# A Two-Helix Binder on a Bacterial Response Regulator Domain

## The starting pose

The target is a response regulatory domain-containing protein from bacteria; the sequence may be one domain of it. Such domains typically act as switches controlled by phosphorylation.

Target sequence: MTGAIERYDLRPLKILVIDDEPAMTEVLKGILTRCGVGEVKTSGDAAMAFEQMRYGVPDIIIVDWEMEPLDGGDFLRLVRNDNRFVEREIGLFIITGFPEEWRVNQAIRAGADDFIAKPVSTTGVKTKLFRYIDRKRKDLQTRCLNPKYARLNSLEAHG

The binder is an 85-residue minibinder.

Starting design: QKEIEKIELRIKKIDELIELAKEQAKKFRKKFLEDANASDFKESYDDGEELIAFERILKKLEKDVDKLKKKLKKLKKKKKKKKKQ

A model of the two together, with the target as the first chain:
């Protein structure tokens, strides 16, 4: 019924991208902007990303698996066990160019909510964001509700 | 001067993560032993895997701090030489 009108408007969404390659963070920022994400911040360093989070906890973190000295799995484990953030609902997404089954299993063990294989597409990322919000983030279902979608459903209920 | 302060701040933040990782390793070591003693072998295995993961994180962080401390020592040595001149 609302196939042409998307359920969510991602402008209220805050995403932190962590990747130690600046070219990759720029690509991901561009893709997320095309998805309609309103706030995209980047960090090239897992340790300093923790400091950045103290000044604004993101709704979702997308972290590259292949990083040094701490990899994406190390980062996820630290976030999931840090008392400053353990009470916060933060979506944790792993991104990698090497999506073998053993790597997916390690991401799940580290506490990942989803997994994104490179090369990334706008459509693919948007689909995963919408699915994550639908399944796990009641707060974001409200905050990101598309007014046009809500209005159309109200008119249908009316009529 | 600002470079020295930046390195010192980075070491301080990494030390915070080292303490977190130490706490988690200690927690999972205790859980691993408790689960094994209770014959909860699946839980014991899972806890052991978490223990190994945090010990690996510790090793990586300590190595990074060692590198930063060496860099800091070199910068302080250059400052000391400049002061003597």
């Amino acid at each position: 019924m609302t196939g042409a009108i998307e359920r969510y408007d991602l402008r209220p969404l805050k995403i932190l991208v962590i990747d130690d390659e600046p070219a990759m963070t720029e690509v991901l920022k561009g893709i997320l902007t095309r998805c309609g994400v309103g706030e995209v911040k980047t960090s090239g360093d897992a340790a300093m990303a923790f400091e950045q989070m103290r000044y604004g906890v993101p709704d979702i973190i997308i972290v590259d698996w292949e990083m040094e000295p701490l990899d994406g799995g190390d980062f996820l484990r630290l976030v999931r066990n840090d008392n400053r953030f353990v009470e916060r609902e933060i979506g944790l997404f792993i991104i990698t160019g090497f999506p073998e089954e053993w790597r997916v299993n390690q991401a799940i063990r580290a506490g990942a909510d989803d997994f994104i294989a490179k090369p990334v597409s706008t459509t693919g990322v948007k689909t995963k964001l919408f699915r994550y919000i639908d399944r796990k983030r009641k707060d974001l279902q409200t905050r990101c509700l598309n007014p046009k979608y809500a209005r159309l459903n109200s008119l249908e209920a009316h009529g | 001067q600002k470079e020295i302060e930046k390195i010192e701040l980075r070491i301080k933040k990494i030390d915070e993560l080292i303490e977190l990782a130490k706490e988690q390793a200690k927690k999972f070591r205790k859980k691993f032993l408790e689960d094994a003693n209770a014959s909860d072998f699946k839980e014991s295995y899972d806890d052991g895997e978490e223990l190994i993961a945090f010990e690996r994180i510790l090793k990586k962080l300590e190595k990074d701090v060692d590198k930063l401390k060496k860099k800091l020592k070199k910068l302080k040595k250059k400052k000391k030489k400049k002061k003597k001149q």

Two binder helices lie against the target. On helix 1, Arg10 forms a salt bridge with target Asp45, Lys13 pairs with Glu51, Leu17 rests on Ala47 and Phe50, Leu20 covers Leu78 and Asp82, and Gln24 touches Asn81. On helix 2, Glu50 pairs with Arg77, Ala53 and Phe54 lie over Arg77, and Phe54 also reaches Asn81. Ile57 meets Asp74 and Leu78, Lys60 bridges Asp71 and Asp74 while lying on Leu70, Leu61 also meets Leu70, and Asp64 sits on Pro69.

Structures and outcomes alike are computed; no effect described here has been tested at the bench. Each step is compared with the baseline, the best design so far.

## Helix 1, from Ala47 to Asn81

The first step pairs Leu9Ile with Gln24Asn. Leu9 has no steady target contact, while Gln24 rests on target Asn81. With both swaps examined together, predicted binding is enhanced, and the pair enters the baseline. Asn24 keeps its contact and adds a side-chain hydrogen bond to the backbone of Asn81. That polar match may help, though Leu9Ile could contribute too.

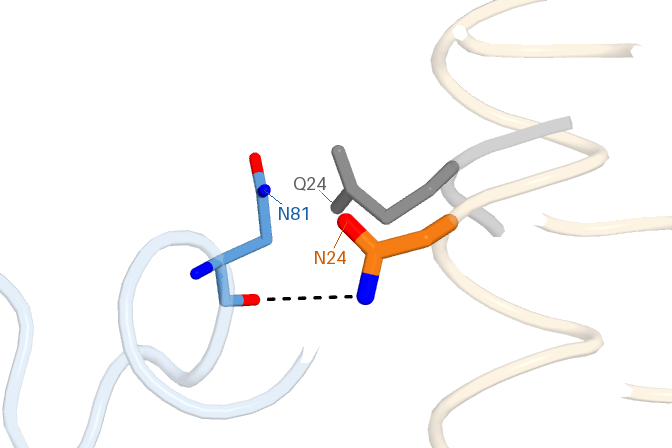
Gln24Asn beside target Asn81, with the old side chain gray, the new one orange and the target residue blue. Here and below, any dashes link polar atoms that lie close in one sampled model; the description keeps to bonds found in a majority of the models.

Next come Leu17Phe and Ala25Ile. Leu17 lies on target Ala47 and Phe50; Ala25 makes no steady contact. Relative to the baseline, the pair seems to disfavor complex formation in the model, so the baseline stays. Phe17 spreads further, onto Ala46 and Leu70, but Asn24 loses its hydrogen bond to the Asn81 backbone. The larger ring may disturb the fit nearby, although Ala25Ile is not separated from it.

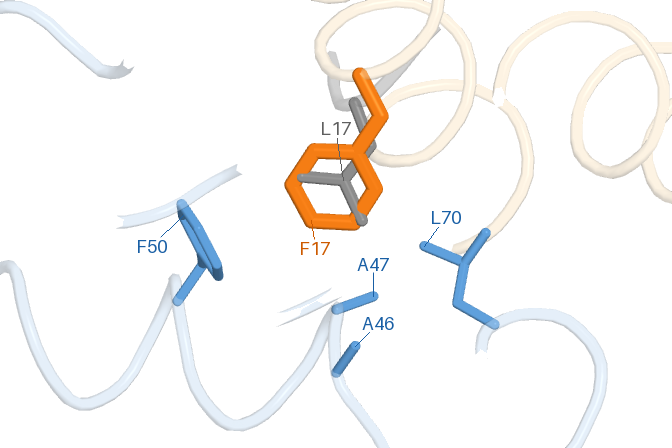
Leu17Phe with target residues Ala46, Ala47, Phe50 and Leu70.

Lys6Asn and Lys12Arg change two helix 1 residues without steady target contacts. For this pair, predicted binding holds about steady versus the baseline, which is kept unchanged. Neither new side chain gains a steady contact, which probably explains the small effect.

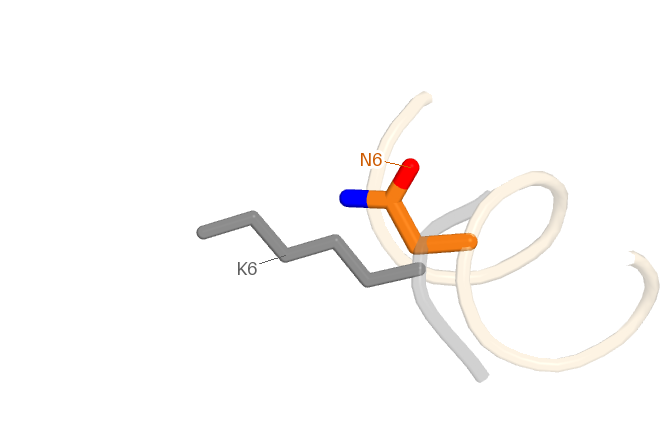
Lys6Asn on helix 1, with no target residue close enough to be drawn.

Lys12Arg returns, now joined by Leu17Phe. Again Lys12 touches nothing steadily, and Leu17 covers target Ala47 and Phe50. The takeaway is that predicted binding deteriorates severely; the baseline stays. Phe17 reaches Ala46, Ala47, Phe50 and Leu70, while Arg12 remains without a steady contact. These contacts do not explain so large a loss.

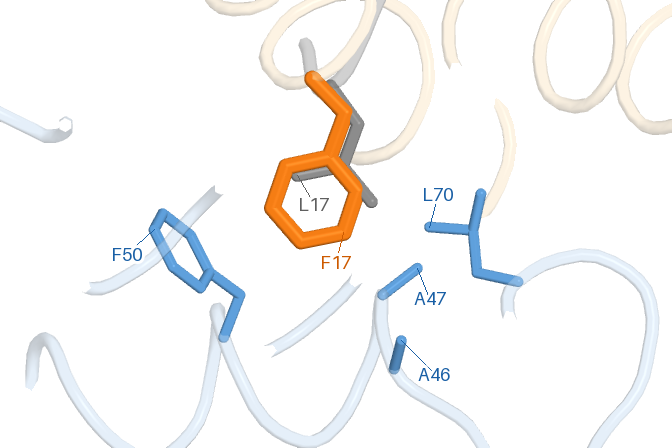
Leu17Phe, from the pair with Lys12Arg, near target Ala46, Ala47, Phe50 and Leu70.

## Helix 2 and the Asn81 end

Phe28Leu and Lys60Glu are examined together. Phe28 only grazes target Asn81, whereas Lys60 lies on Leu70 and forms salt bridges with Asp71 and Asp74. Predicted binding is greatly diminished, and neither swap is kept. The model no longer places either new side chain reliably. Glutamate's negative charge is likely unwelcome beside two target aspartates, though Phe28Leu may share in the loss.

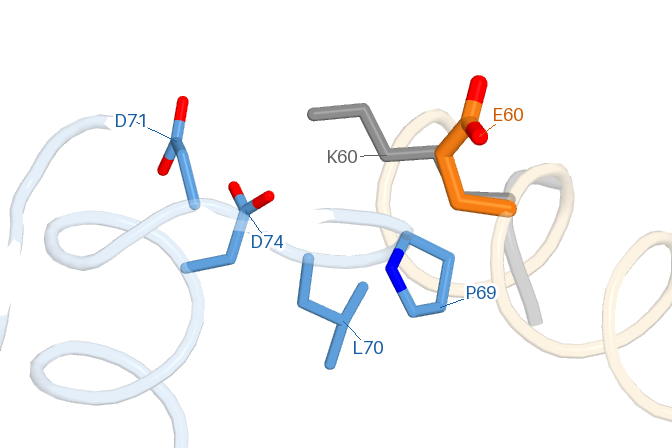
Lys60Glu beside target Pro69, Leu70, Asp71 and Asp74.

The following step makes Leu20Glu and Phe54Leu. Leu20 covers target Leu78 and Asp82; Phe54 lies across Arg77 and Asn81. Relative to the baseline, the model strongly disfavors complex formation with both swaps, and they are dropped. Glu20 gains salt bridges with Arg54 and Arg84 but sits near the like-charged Asp82, while Leu54 keeps only a faint touch on Asn81. Lost nonpolar cover may outweigh the new charge pairs.

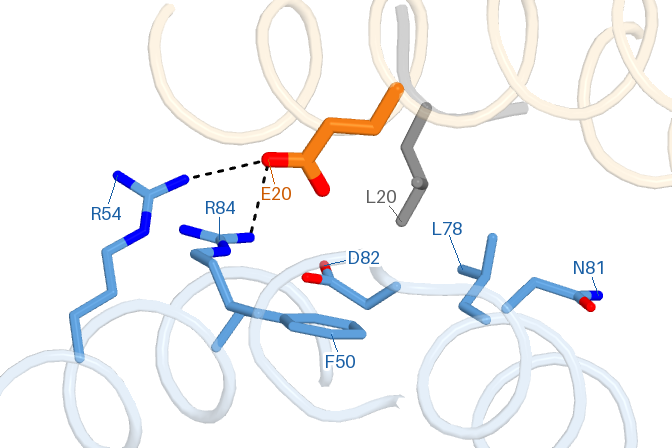
Leu20Glu near target Phe50, Arg54, Leu78, Asn81, Asp82 and Arg84.

Glu50Gln and Leu61Gln alter helix 2 at two points: Glu50 pairs with target Arg77, and Leu61 rests on Leu70. Predicted binding deteriorates versus the baseline, which therefore remains. Gln50 replaces the salt bridge with a hydrogen bond to Arg77, and Gln61 still touches Leu70. A polar side chain against leucine is a plausible weakness, but the two swaps cannot be separated.

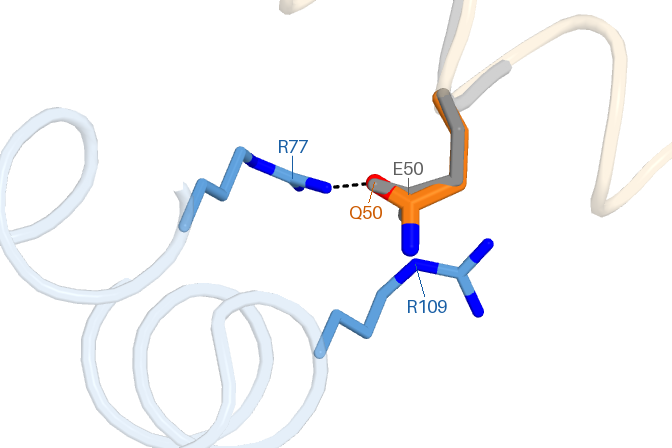
Glu50Gln with target Arg77 and Arg109.

## Around target Glu51

Lys13Phe joins Asn24His. Lys13 lies against target Glu51, while Asn24 touches Asn81 and hydrogen-bonds to its backbone. The takeaway is a predicted loss of binding, and the baseline is unchanged. Phe13 meets Met48 as well as Glu51, and His24 preserves both of Asn24's interactions. The listed contacts therefore leave the loss unexplained.

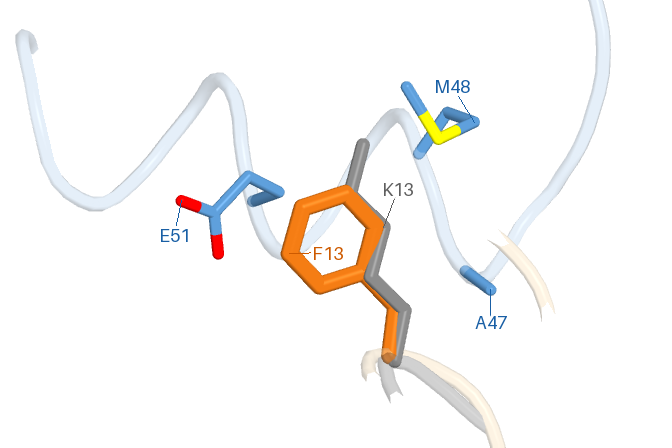
Lys13Phe near target Ala47, Met48 and Glu51.

Lys13Val is now paired with Asp64Leu. Lys13 again lies against target Glu51, and Asp64 sits on Pro69 at the far end of helix 2. Examined together, the swaps enhance predicted binding and become part of the baseline. Val13 and Leu64 keep the same target neighbors, while Ile9 now meets Glu51, Arg10 meets Met48, and Glu16 pairs with Arg84. A nonpolar leucine probably suits proline better than a charged aspartate does, but the gain belongs to the pair.

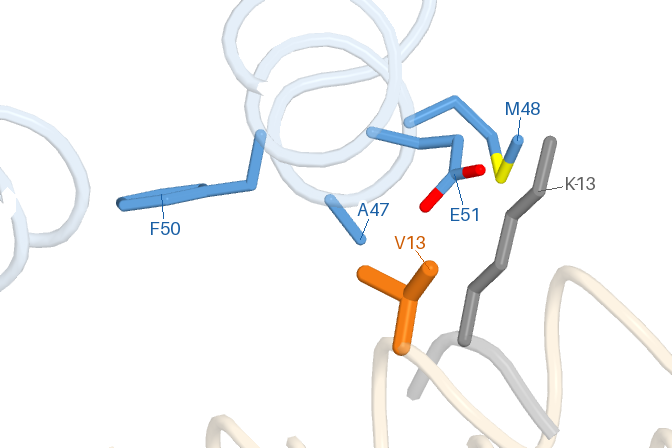
Lys13Val beside target Ala47, Met48, Phe50 and Glu51.

On this new baseline, Lys12Arg and Leu17Phe are tried together again. Lys12 still lacks a steady contact, and Leu17 still covers target Ala47 and Phe50. Relative to the baseline, the pair seems to leave predicted complex formation about unaffected, and it is not carried forward. Arg12 now forms a salt bridge with Glu51, though near the like-charged Arg54; Phe17 also reaches Ala46, Leu70 and Leu78. The new charge pair may offset a cost elsewhere, so the surroundings seem to matter for these swaps.

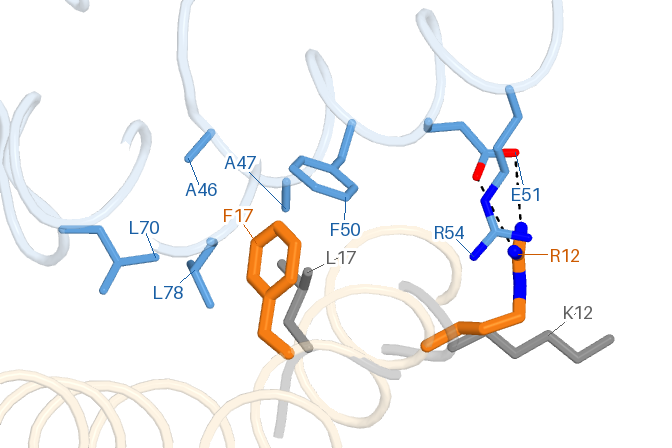
Leu17Phe and Lys12Arg near target Ala46, Ala47, Phe50, Glu51, Arg54, Leu70 and Leu78.

## The helix 2 face, from Asp74 to Arg109

Ile14Tyr and Ile57Gln touch both helices. Ile14 only brushes target Ala47, while Ile57 covers Asp74 and Leu78. Predicted binding deteriorates greatly versus the baseline, which stays in place. Tyr14 gains a hydrogen bond to Asp45 and lies on Ala47; Gln57 keeps its old neighbors and hydrogen-bonds to Asp74, including its backbone. Elsewhere, Glu16 loses its bridge to Arg84 and Leu20 its contact with Leu78. Those losses may outweigh the added polar bonds.

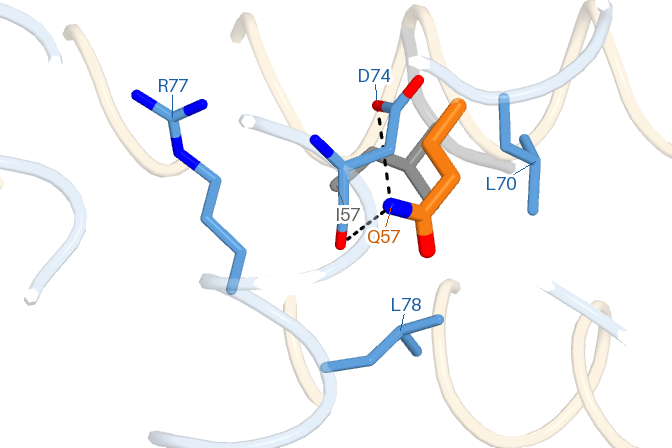
Ile57Gln with target Leu70, Asp74, Arg77 and Leu78.

Arg10Ser and Phe54Pro come next. Arg10 bridges target Asp45 and touches Met48; Phe54 covers Arg77 and Asn81. The takeaway is a large predicted loss, and both swaps are discarded. Ser10 barely reaches Met48, and Pro54 has no steady contact. Losing a charge pair and an aromatic surface together is a likely cause, and proline also fits poorly within a helix.

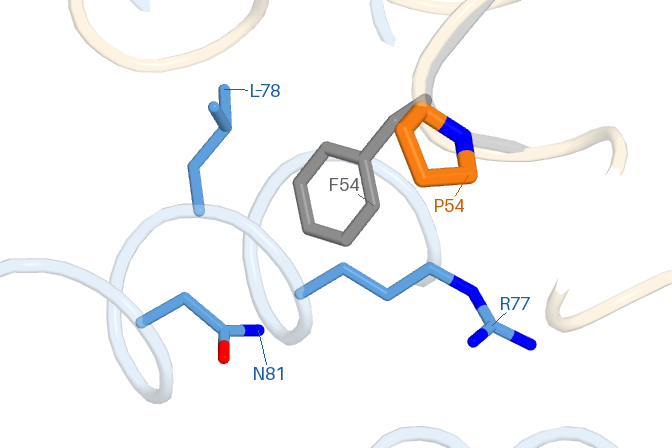
Phe54Pro near target Arg77, Leu78 and Asn81.

Ile9Lys and Glu50Tyr are examined as a pair. Ile9 rests on target Glu51, and Glu50 forms its salt bridge with Arg77. Predicted binding is about unaffected, so the baseline stands. Lys9 remains against Glu51, while the Tyr50 side chain hydrogen-bonds to the backbone of Arg109. This new polar contact may compensate for the missing salt bridge.

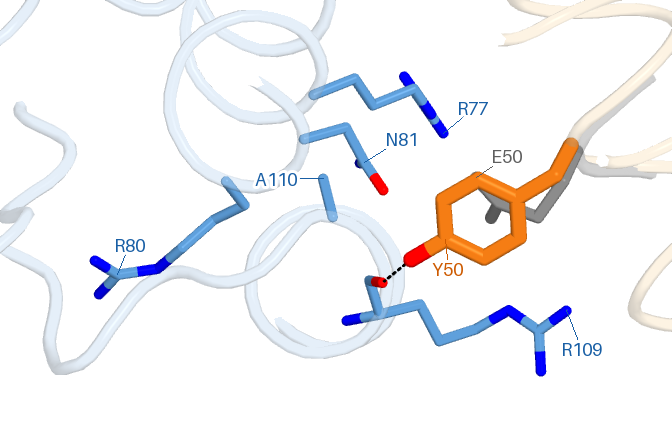
Glu50Tyr near target Arg77, Arg80, Asn81, Arg109 and Ala110.

## Charge and shape across both helices

Glu16Arg is combined with Leu61Glu. Glu16 bridges target Arg54 and Arg84, and Leu61 rests on Leu70. Relative to the baseline, these swaps seem to disfavor complex formation in the model, and they are not retained. Arg16 pairs with Glu51 but lies near the like-charged Arg54; Glu61 still touches Leu70. Reversed charge at 16 and new charge at 61 may both contribute.

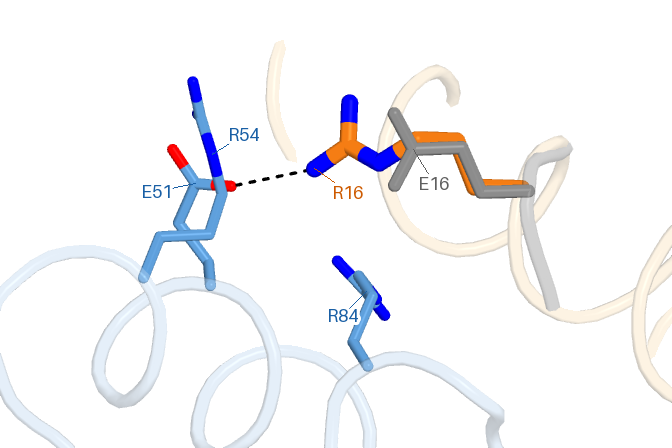
Glu16Arg beside target Glu51, Arg54 and Arg84.

Glu50Pro and Ile57Met return to helix 2, where Glu50 pairs with target Arg77 and Ile57 covers Asp74 and Leu78. Predicted binding deteriorates versus the baseline, which is retained. Pro50 makes no steady contact, whereas Met57 keeps both neighbors. The missing interaction at 50 is a likely factor, though Met57 is not cleared.

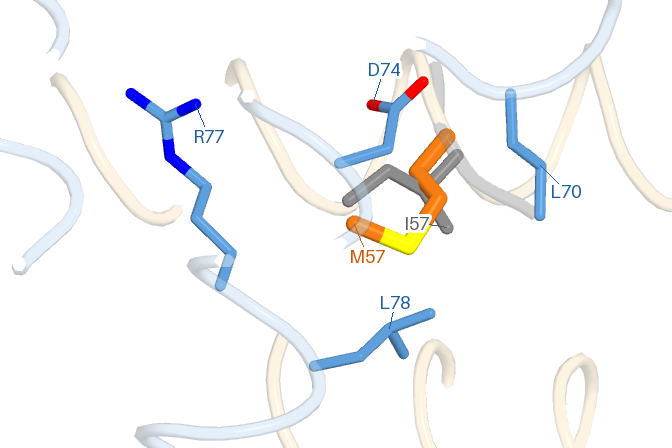
Ile57Met with target Leu70, Asp74, Arg77 and Leu78.

Glu16Ala is set beside Phe54Leu. Glu16 bridges target Arg54 and Arg84; Phe54 lies on Arg77 and Asn81. The takeaway is a large predicted deterioration, with the baseline unchanged. Ala16 has no steady contact, and Leu54 only grazes Asn81. The lost charge pairs and reduced aromatic cover probably act together.

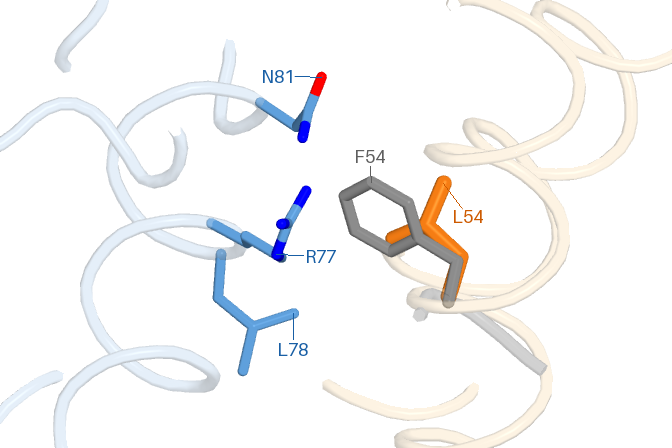
Phe54Leu near target Arg77, Leu78 and Asn81.

Ile57His and Lys60Arg alter neighboring contacts: Ile57 covers target Asp74 and Leu78, while Lys60 lies on Leu70 and bridges Asp71 and Asp74. Examined together, they greatly diminish predicted binding and are not kept. Neither new side chain has a reliable modelled position. Arginine preserves the positive charge, so charge alone does not account for the result.

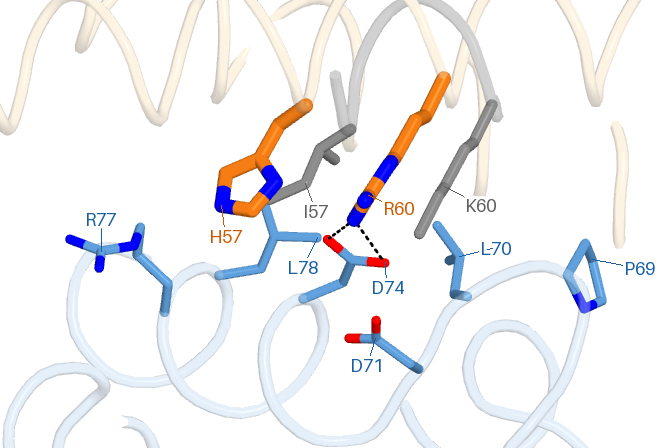
Lys60Arg and Ile57His near target Pro69, Leu70, Asp71, Asp74, Arg77 and Leu78.

Finally, Arg10Asn meets Leu20Phe. Arg10 bridges target Asp45 and touches Met48; Leu20 covers Leu78 and Asp82. Relative to the baseline, the pair seems to disfavor predicted complex formation, so neither swap is adopted. Asn10 keeps Met48 but loses the salt bridge, while Phe20 adds Asn81 to its neighbors. The lost charge pair is a plausible cost that the wider aromatic contact does not repay.

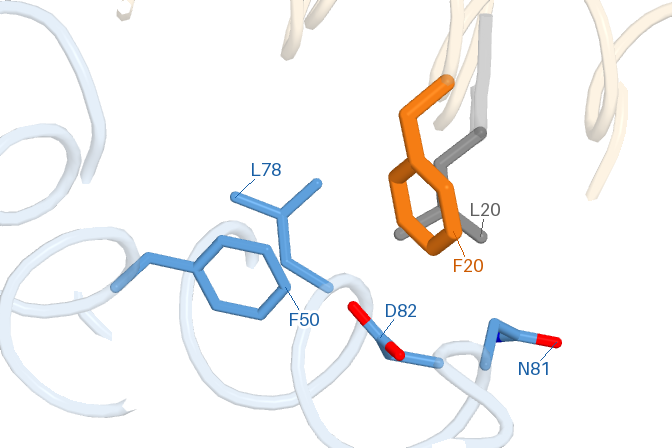
Leu20Phe beside target Phe50, Leu78, Asn81 and Asp82.

The overall best is the baseline carrying Leu9Ile, Lys13Val, Gln24Asn and Asp64Leu. It is predicted to bind far better than the starting design, with a confidently modelled interface.

Final design: QKEIEKIEIRIKVIDELIELAKENAKKFRKKFLEDANASDFKESYDDGEELIAFERILKKLEKLVDKLKKKLKKLKKKKKKKKKQ

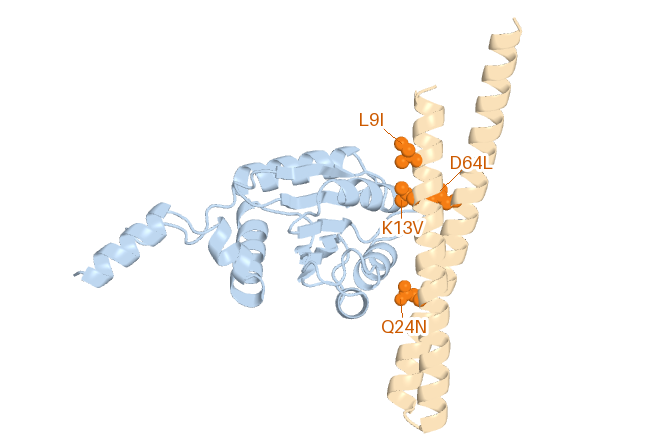
The whole final complex, with the target pale blue, the binder pale orange and the side chains that differ from the start shown as orange spheres.

## What this target wants from a binder

The predictions favor a nonpolar core edged by matched charges. On binder helix 1, Leu17 and Leu20 suit target Ala47, Phe50 and Leu78. Phenylalanine at 17 is tolerated only in one background, and both replacements at 20 come with losses in paired swaps. Arg10 for Asp45 and Glu16 for Arg54 and Arg84 are worth keeping. Valine at 13 and asparagine at 24 belong to favored pairs, but neither is proved best alone.

On helix 2, Phe54 is the aromatic choice over Arg77 and Asn81; every pair that replaces it fares far worse. Ile57 and Leu61 favor nonpolar side chains, although Ile57Met shows that nonpolarity alone may not suffice. Lys60 suits Asp71 and Asp74, and even arginine there accompanies a large loss. Leu64 matches Pro69. Position 50 is more flexible: glutamate pairs with Arg77, yet tyrosine can serve in the tested pair.

The predictions advise against unmatched charge, proline in the contacting helix, and trading nonpolar cover for a few polar bonds. Most swaps came in pairs, so these remain preferences to test, not settled rules.